The target is mitotic checkpoint protein BUB3.3 isoform X2 from Cucumis melo.

Target sequence, possibly a single domain: MDSNRVLLDFQIPIQDAVSTLQFAPLSNNLLVSSWDSILRLYDVDNCTLRLELTSEAALLDCCFQNESLALSAASDGCIRRKTFDQDMNCNHGYVRLLESTTIV

Starting binder: MSRPVVYVAERDRRTGRQTRDRYLDDGGRERPLSAAALRLFARLPDVTFRIEVSPDRRIASAVYVAD

A model of the two together, with the target as the first chain:
Amino acid sequence: MDSNRVLLDFQIPIQDAVSTLQFAPLSNNLLVSSWDSILRLYDVDNCTLRLELTSEAALLDCCFQNESLALSAASDGCIRRKTFDQDMNCNHGYVRLLESTTIV
Amino acid sequence: MSRPVVYVAERDRRTGRQTRDRYLDDGGRERPLSAAALRLFARLPDVTFRIEVSPDRRIASAVYVAD
Repeated sequence: MDSNRVLLDFQIPIQDAVSTLQFAPLSNNLLVSSWDSILRLYDVDNCTLRLELTSEAALLDCCFQNESLALSAASDGCIRRKTFDQDMNCNHGYVRLLESTTIV
Repeated sequence: MSRPVVYVAERDRRTGRQTRDRYLDDGGRERPLSAAALRLFARLPDVTFRIEVSPDRRIASAVYVAD
């Protein structure tokens, strides 16, 4: 145990619950979905928020498919894809609306 | 400590399980949090929201903290 806990202090008024937290499969990135409709990606080792993506509906779940691809499920019934480029820059993530496709 | 810590969600990377809606009481015991109580916490105007990650990067928690 070290005393240098990784704490991310948000000054954002979040009025809806966090639905899912998911670690990336290989790295220490953390994906967070929330009913406030924002998908967030944290770099835990650097204590930074890398990406905030506002969706059009409350986010009910999220996951990584690989280190470069995340999915989010929203209350509007859509599954959306977000890809990160190889530099992990916050370019416009690719949100691809998959028609009523459920991630199983 | 004199105030409970409310966990909204907690992911255990080792097991792959996520738990929700619990709090630690004054004695450090985990207790379930009802949906009604959670909605009351969510309405408080000055609650800060934190993401906590354990030093070994195995546990991530979303926490409303009253302190």

All structures and changes in binding described here are computed predictions, not laboratory measurements.

The first variant is E10L+A42N+R57Q. In the starting binder, which serves as the parent, Glu10 grazes target Leu21 and helix residue Ala42 has no consistent partner. Loop residue Arg57 rests against target Asn28 and Val44 and forms a salt bridge with Asp45. The variant is a poorer predicted binder and is dropped. Gln57 hydrogen-bonds to Asn28 but cannot replace the charge pair, and binder Ile51 loses its backbone hydrogen bond to target Leu8. These losses may outweigh gains such as Asn42 meeting target Trp35.

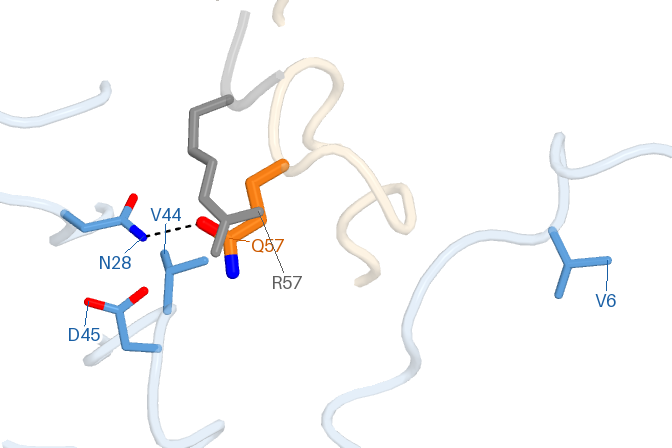
R57Q near target Asn28, Val44 and Asp45, with the old side chain gray, the new one orange and target residues blue. These views use one predicted model apiece and draw its polar contacts as dashes; the text follows the consensus of the predictions, so the two can differ.

S61R changes a serine on binder strand 5 that only brushes target Leu21. The result is a comparable predicted binder, so the parent stays. Arg61 comes near the like charge of target Arg5, apparently at little cost.

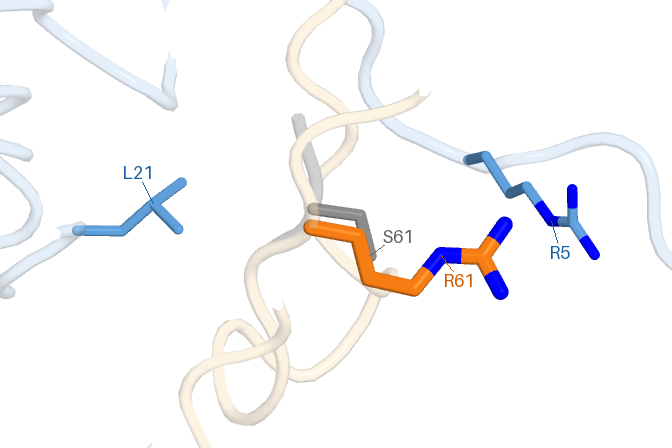
S61R beside target Arg5 and Leu21.

In Q18P+L24I+P55E, the most engaged original residue is Gln18 on strand 2, which hydrogen-bonds to the target backbone at Ser19 and Leu21 and touches Thr20. Leu24 has no regular contact, and loop residue Pro55 skims target Arg5. This is a poorer predicted binder. Glu55 gains a backbone hydrogen bond with target Asn4, but Pro18 loses the glutamine's contacts, and binder Arg11 and Arg20 also release the target backbone. The loss of this polar network is a plausible cause.

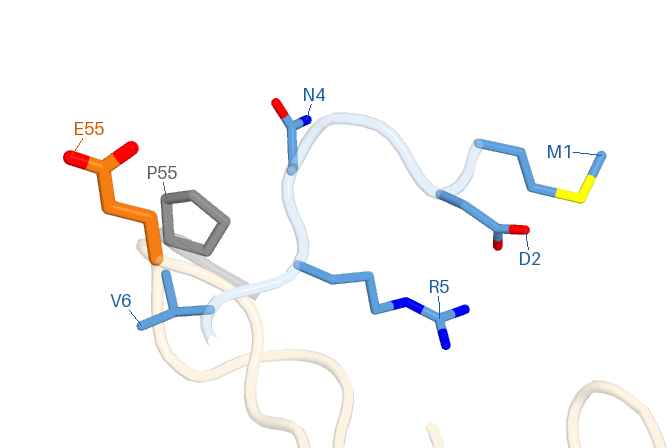
P55E with target Asp2, Asn4, Arg5 and Val6.

Q18V+R20N+E52M replaces the same glutamine along with Arg20, which hydrogen-bonds to the backbone of target Ser19, and Glu52 on strand 4, which pairs with target Arg5 and touches Leu7. The variant is again a poorer predicted binder. Val18 makes no lasting contact, Asn20 hardly reaches Ser19, and Met52 lies against target Leu7 and Asp9 without the salt bridge. The new packing probably fails to repay the lost polar interactions.

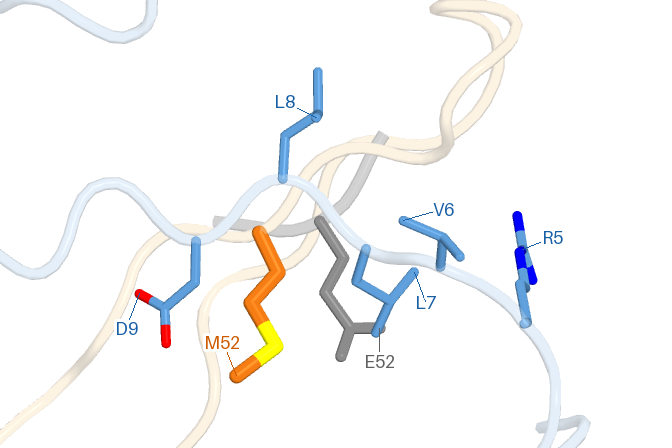
E52M along target residues Arg5 to Asp9.

A9K+F49I+V53Y alters three nonpolar strand residues. Ala9 lightly touches target Val18 and Leu21, and Phe49 leans on target Ile14. Val53 pairs its backbone with target Val6 while its side chain meets Phe23 and Val44. The outcome is a far poorer predicted binder, with no reliable placement on the target. New contacts cannot be read, but a charge at position 9 or a large ring at 53 may fit this hydrophobic surface badly.

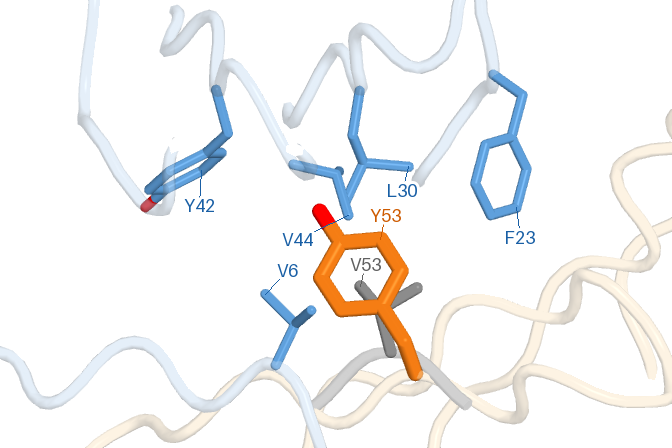
V53Y laid onto the parent's pose, among target Val6, Phe23, Leu30 and Val44.

R11K+E52T+V53D removes the Glu52 salt bridge and the Val53 side chain, and replaces Arg11 on strand 1, which hydrogen-bonds to the backbone of target Leu21 and lies over Leu21 and Phe23. It too is a far poorer predicted binder, and its binding mode is uncertain. Burying aspartate against target Phe23 and Val44 would be costly, although its effect cannot be separated from the other two mutations.

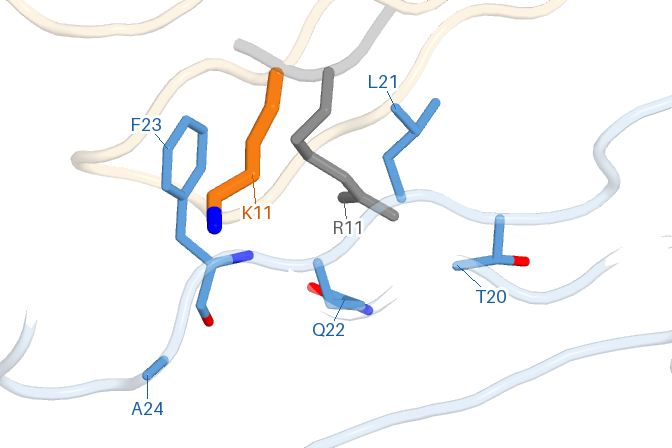
R11K superimposed on the parent's pose, beside target Leu21, Gln22 and Phe23.

R13Y+F49Y+P55F puts new aromatic side chains at three sites. Loop residue Arg13 touches target Phe23 and hydrogen-bonds to Asn28 and the backbone of Ala24 and Ser27; Phe49 and Pro55 sit by target Ile14 and Arg5, respectively. A far poorer predicted binder results, and no trustworthy complex emerges. Tyrosine cannot donate several hydrogen bonds as arginine does, which may account for part of the decline.

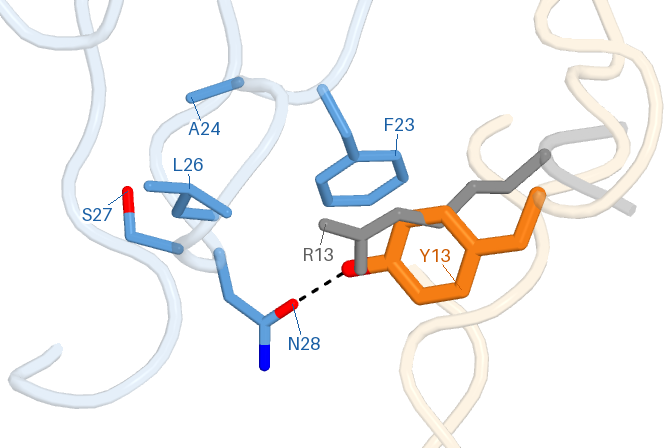
R13Y with target Phe23, Ala24, Ser27 and Asn28.

A9L+T15A+V65T enlarges the strand 1 alanine that just reaches target Val18 and Leu21, and changes two residues without stable target contacts. This variant is a better predicted binder and becomes the parent. Leu9 now sits against Val18, while Ala15 and Thr65 remain unengaged. Binder Ala42 gains contact with target Asp16, though Arg11 and Gln18 lose their hydrogen bonds to the target backbone. Fuller hydrophobic packing at position 9 is a reasonable explanation, but that mutation is not tested alone.

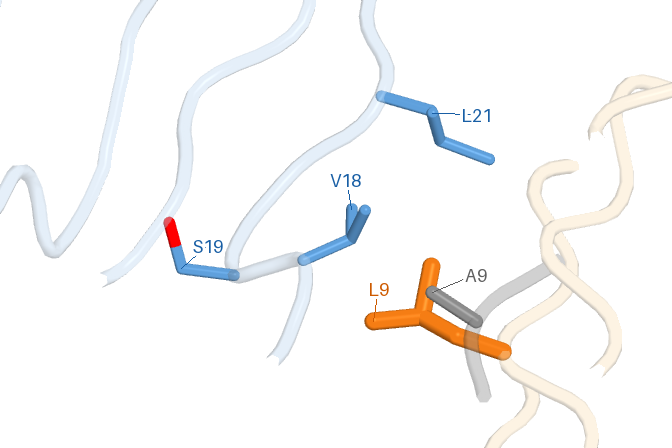
A9L facing target Val18, Ser19 and Leu21.

D67N neutralizes the side chain of the binder's C-terminal residue, which has no persistent contact with the target. It gives a better predicted binder and is carried forward. Asn67 also finds no partner, and binder Ala60 loses a contact with target Leu21, so the contacts do not explain the gain.

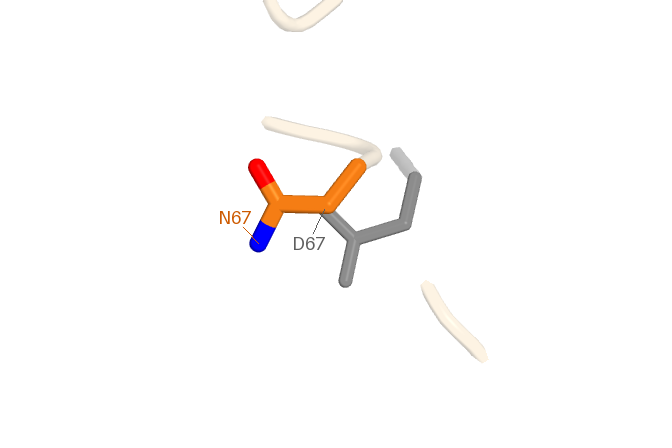
D67N, with no target residue near enough to be drawn.

R39E+E52K+Y64W reverses two charges and enlarges a ring. In the parent, helix residue Arg39 forms a salt bridge with target Asp16 and touches Trp35, Glu52 pairs with target Arg5, and Tyr64 on strand 5 hydrogen-bonds to the target backbone at Asp16 and Val18. The variant is a far poorer predicted binder. Its pose shifts: Glu39 disengages, Lys52 moves to target Val6 and Asp9, and Trp64 rests on target Ala17. Binder Ile51 and Val53 lose their backbone pairing. Removing two salt bridges and the tyrosine hydroxyl together likely unsettles the binder's alignment.

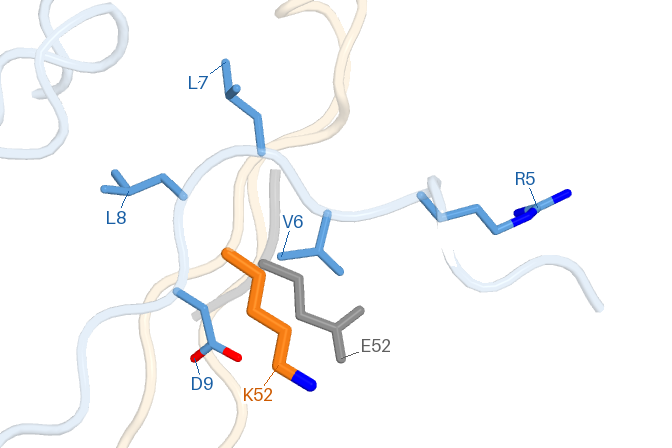
E52K near target Arg5, Val6 and Asp9.

R11I+E52V+P55E replaces Arg11, now lying against target Leu21, Glu52, the partner of target Arg5, and Pro55, which now contacts target Asn4 and Arg5. It is a poorer predicted binder than the parent. Ile11 spreads across target Leu21, Gln22 and Phe23, but Val52 gives up the salt bridge and Glu55 approaches target Asp2. Less favorable electrostatics near the target's N-terminus may outweigh the extra packing.

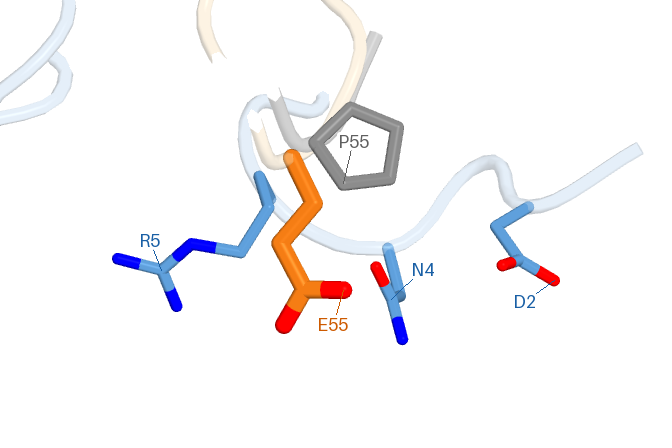
P55E beside target Asp2, Asn4 and Arg5.

V53H+R57H+A62K changes the valine facing target Phe23 and Val44, the arginine bonded to target Asp45 and the Asn4 backbone, and the strand 5 alanine against target Val18. This yields a far poorer predicted binder that cannot be positioned with confidence. Larger polar side chains at 53 and 62 probably suit those nonpolar sites badly, and a mostly neutral histidine is a weak substitute for Arg57.

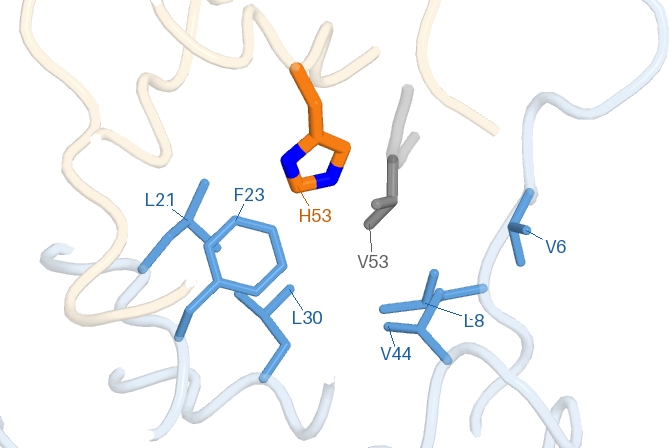
V53H overlaid on the parent's pose, near target Val6, Phe23, Leu30 and Val44.

R13L changes only the arginine that lies on target Phe23 and hydrogen-bonds to the loop at Ala24, Ser27 and Asn28. The single mutation makes a far poorer predicted binder. Leu13 finds hydrophobic partners in target Leu21, Phe23 and Leu30, but the loop hydrogen bonds vanish and binder Ala60 loses contact with Phe23. Even a new salt bridge from binder Arg43 to target Asp16 does not compensate. This loop appears to need hydrogen-bond donors more than added nonpolar surface, consistent with the variant containing R13Y.

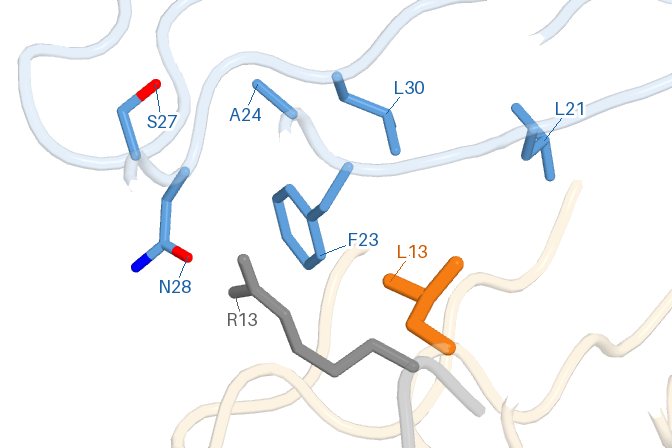
R13L among target Leu21, Phe23, Ala24, Ser27, Asn28 and Leu30.

I51F+R57Q+A60F removes the charge of Arg57 and enlarges two strand residues. Ile51 pairs its backbone with target Leu8 and nestles among Leu8, Phe10 and Val32, while Ala60 meets target Phe23 and Leu30. The variant is a far poorer predicted binder, without a dependable bound arrangement. Two phenyl rings may overfill a close-fitting interface, compounding the loss of the charge that pairs with target Asp45.

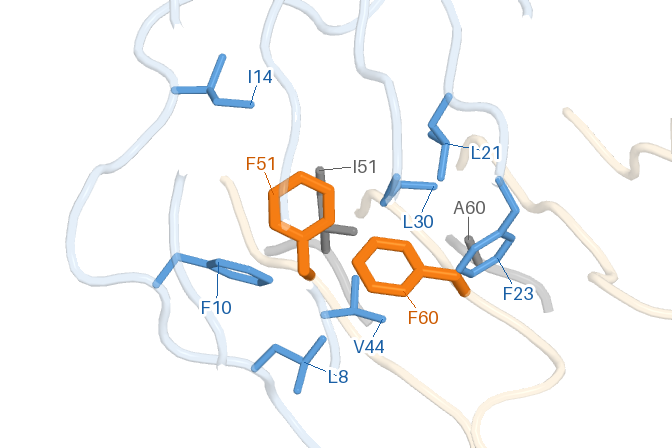
I51F and A60F with target Leu8, Phe10, Phe23 and Leu30.

R17Y replaces a strand 2 arginine that forms a salt bridge with target Asp61. The result is a poorer predicted binder. Tyr17 establishes no sustained contact, and since nothing else is mutated, the missing charge pair is the likely reason.

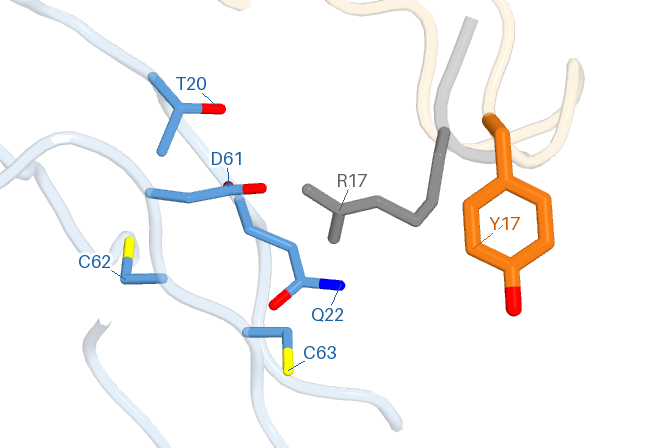
R17Y near target Thr20, Gln22 and Asp61.

A37L+I59L+S61R acts at the margins of the interface. Helix residue Ala37 has no regular partner, and on strand 5, Ile59 and Ser61 only graze target Phe23 and Leu21, respectively. This is a better predicted binder and becomes the parent. The new side chains engage no more than the old ones, but binder Leu9 now reaches Leu21, and Arg11 regains both Phe23 and its hydrogen bond to the Leu21 backbone. The benefit may therefore be indirect. S61R alone makes little difference in the starting binder, and no single mutation can be credited here.

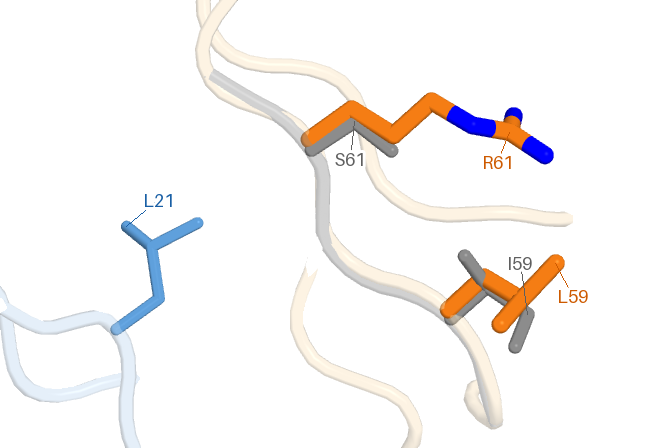
S61R and I59L beside target Leu21.

D26E+F49P+P55E changes an unengaged loop aspartate, the strand 4 phenylalanine covering target Ile14 and Val18, and the proline against target Asn4 and Arg5. A far poorer predicted binder follows. Glu26 stays unengaged, Pro49 keeps Ile14 but loses Val18, and Glu55 again nears target Asp2. Proline removes both an aromatic ring and a backbone NH from the strand, which may matter alongside the charge repulsion.

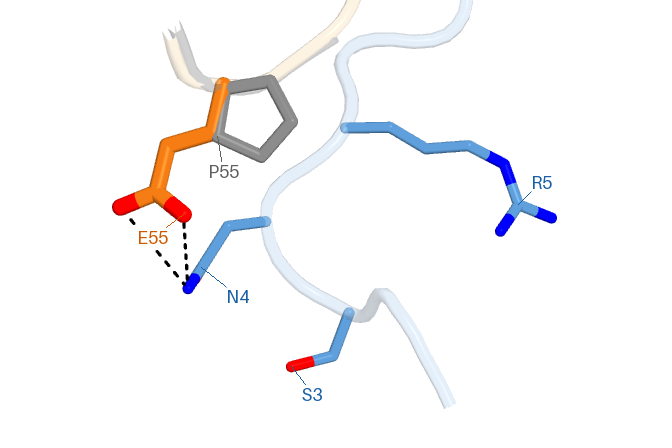
P55E with target Ser3, Asn4 and Arg5.

T19P+L44A+P55E combines the same Pro55 replacement with mutations at Thr19 on strand 2 and Leu44 in a loop, neither of which holds a target contact. The variant is a far poorer predicted binder and is discarded. Pro19 and Ala44 gain no partners, Glu55 retains only target Asn4, and binder Gln18 loses its hydrogen bonds to target Ser19 and Leu21. Proline may distort the strand next to that glutamine, although the other mutations could contribute.

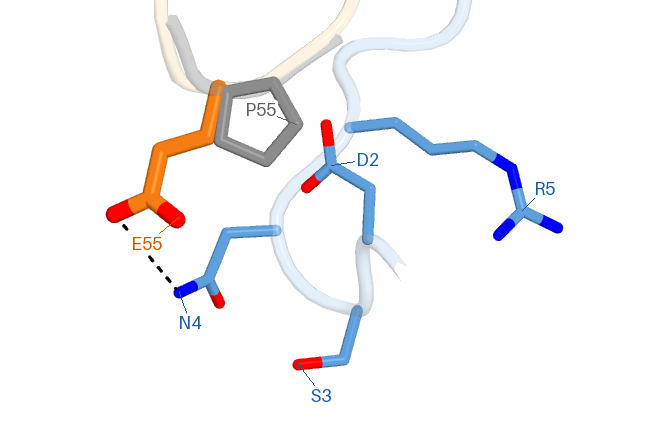
P55E alongside target residues Asp2 to Arg5.

The best design carries A9L+T15A+A37L+I59L+S61R+V65T+D67N. It is a far better predicted binder than the starting design, and its interface is modelled with confidence.

Final sequence: MSRPVVYVLERDRRAGRQTRDRYLDDGGRERPLSAALLRLFARLPDVTFRIEVSPDRRLARAVYTAN

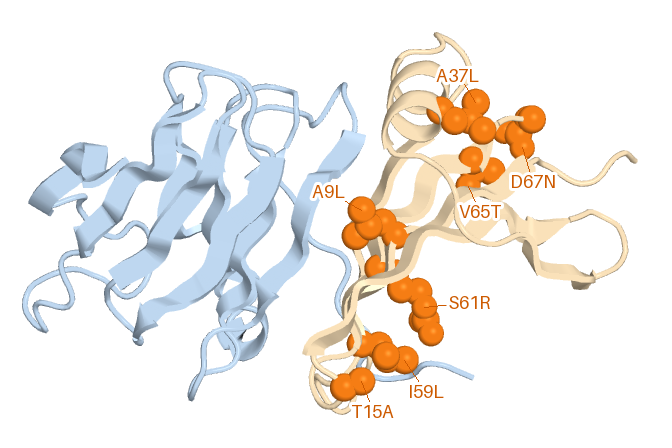
The final complex, with the target pale blue, the binder pale orange and side chains that differ from the start as orange spheres.

The predictions favor a binder that covers this target's hydrophobic surface with closely fitting nonpolar side chains. Binder Ile51 and Val53 pair their backbones with target Leu8 and Val6, while their side chains reach target Phe10, Val32, Phe23 and Val44. Binder Phe49 and Leu9 together cover target Ile14, Val18 and Leu21, and the small Ala60 and Ala62 complete the surface.

Around this core, the predictions favor specific polar partners. Single mutations give the clearest support to binder Arg13, which hydrogen-bonds to the target loop from Ala24 to Asn28, and Arg17, which pairs with target Asp61. Combined mutations suggest keeping binder Arg39, Glu52 and Arg57 opposite target Asp16, Arg5 and Asp45, respectively, and keeping Arg11, Gln18 and Tyr64 as hydrogen-bond partners for the target backbone.

The changes to avoid, judged mostly from combined mutations, are bulky or charged replacements in the binder's core, new prolines in its strands, glutamate at 55 near target Asp2, and trading a polar anchor for hydrophobic contact. Every predicted gain comes from changing positions that had little or no contact with the target while leaving the anchoring residues in place.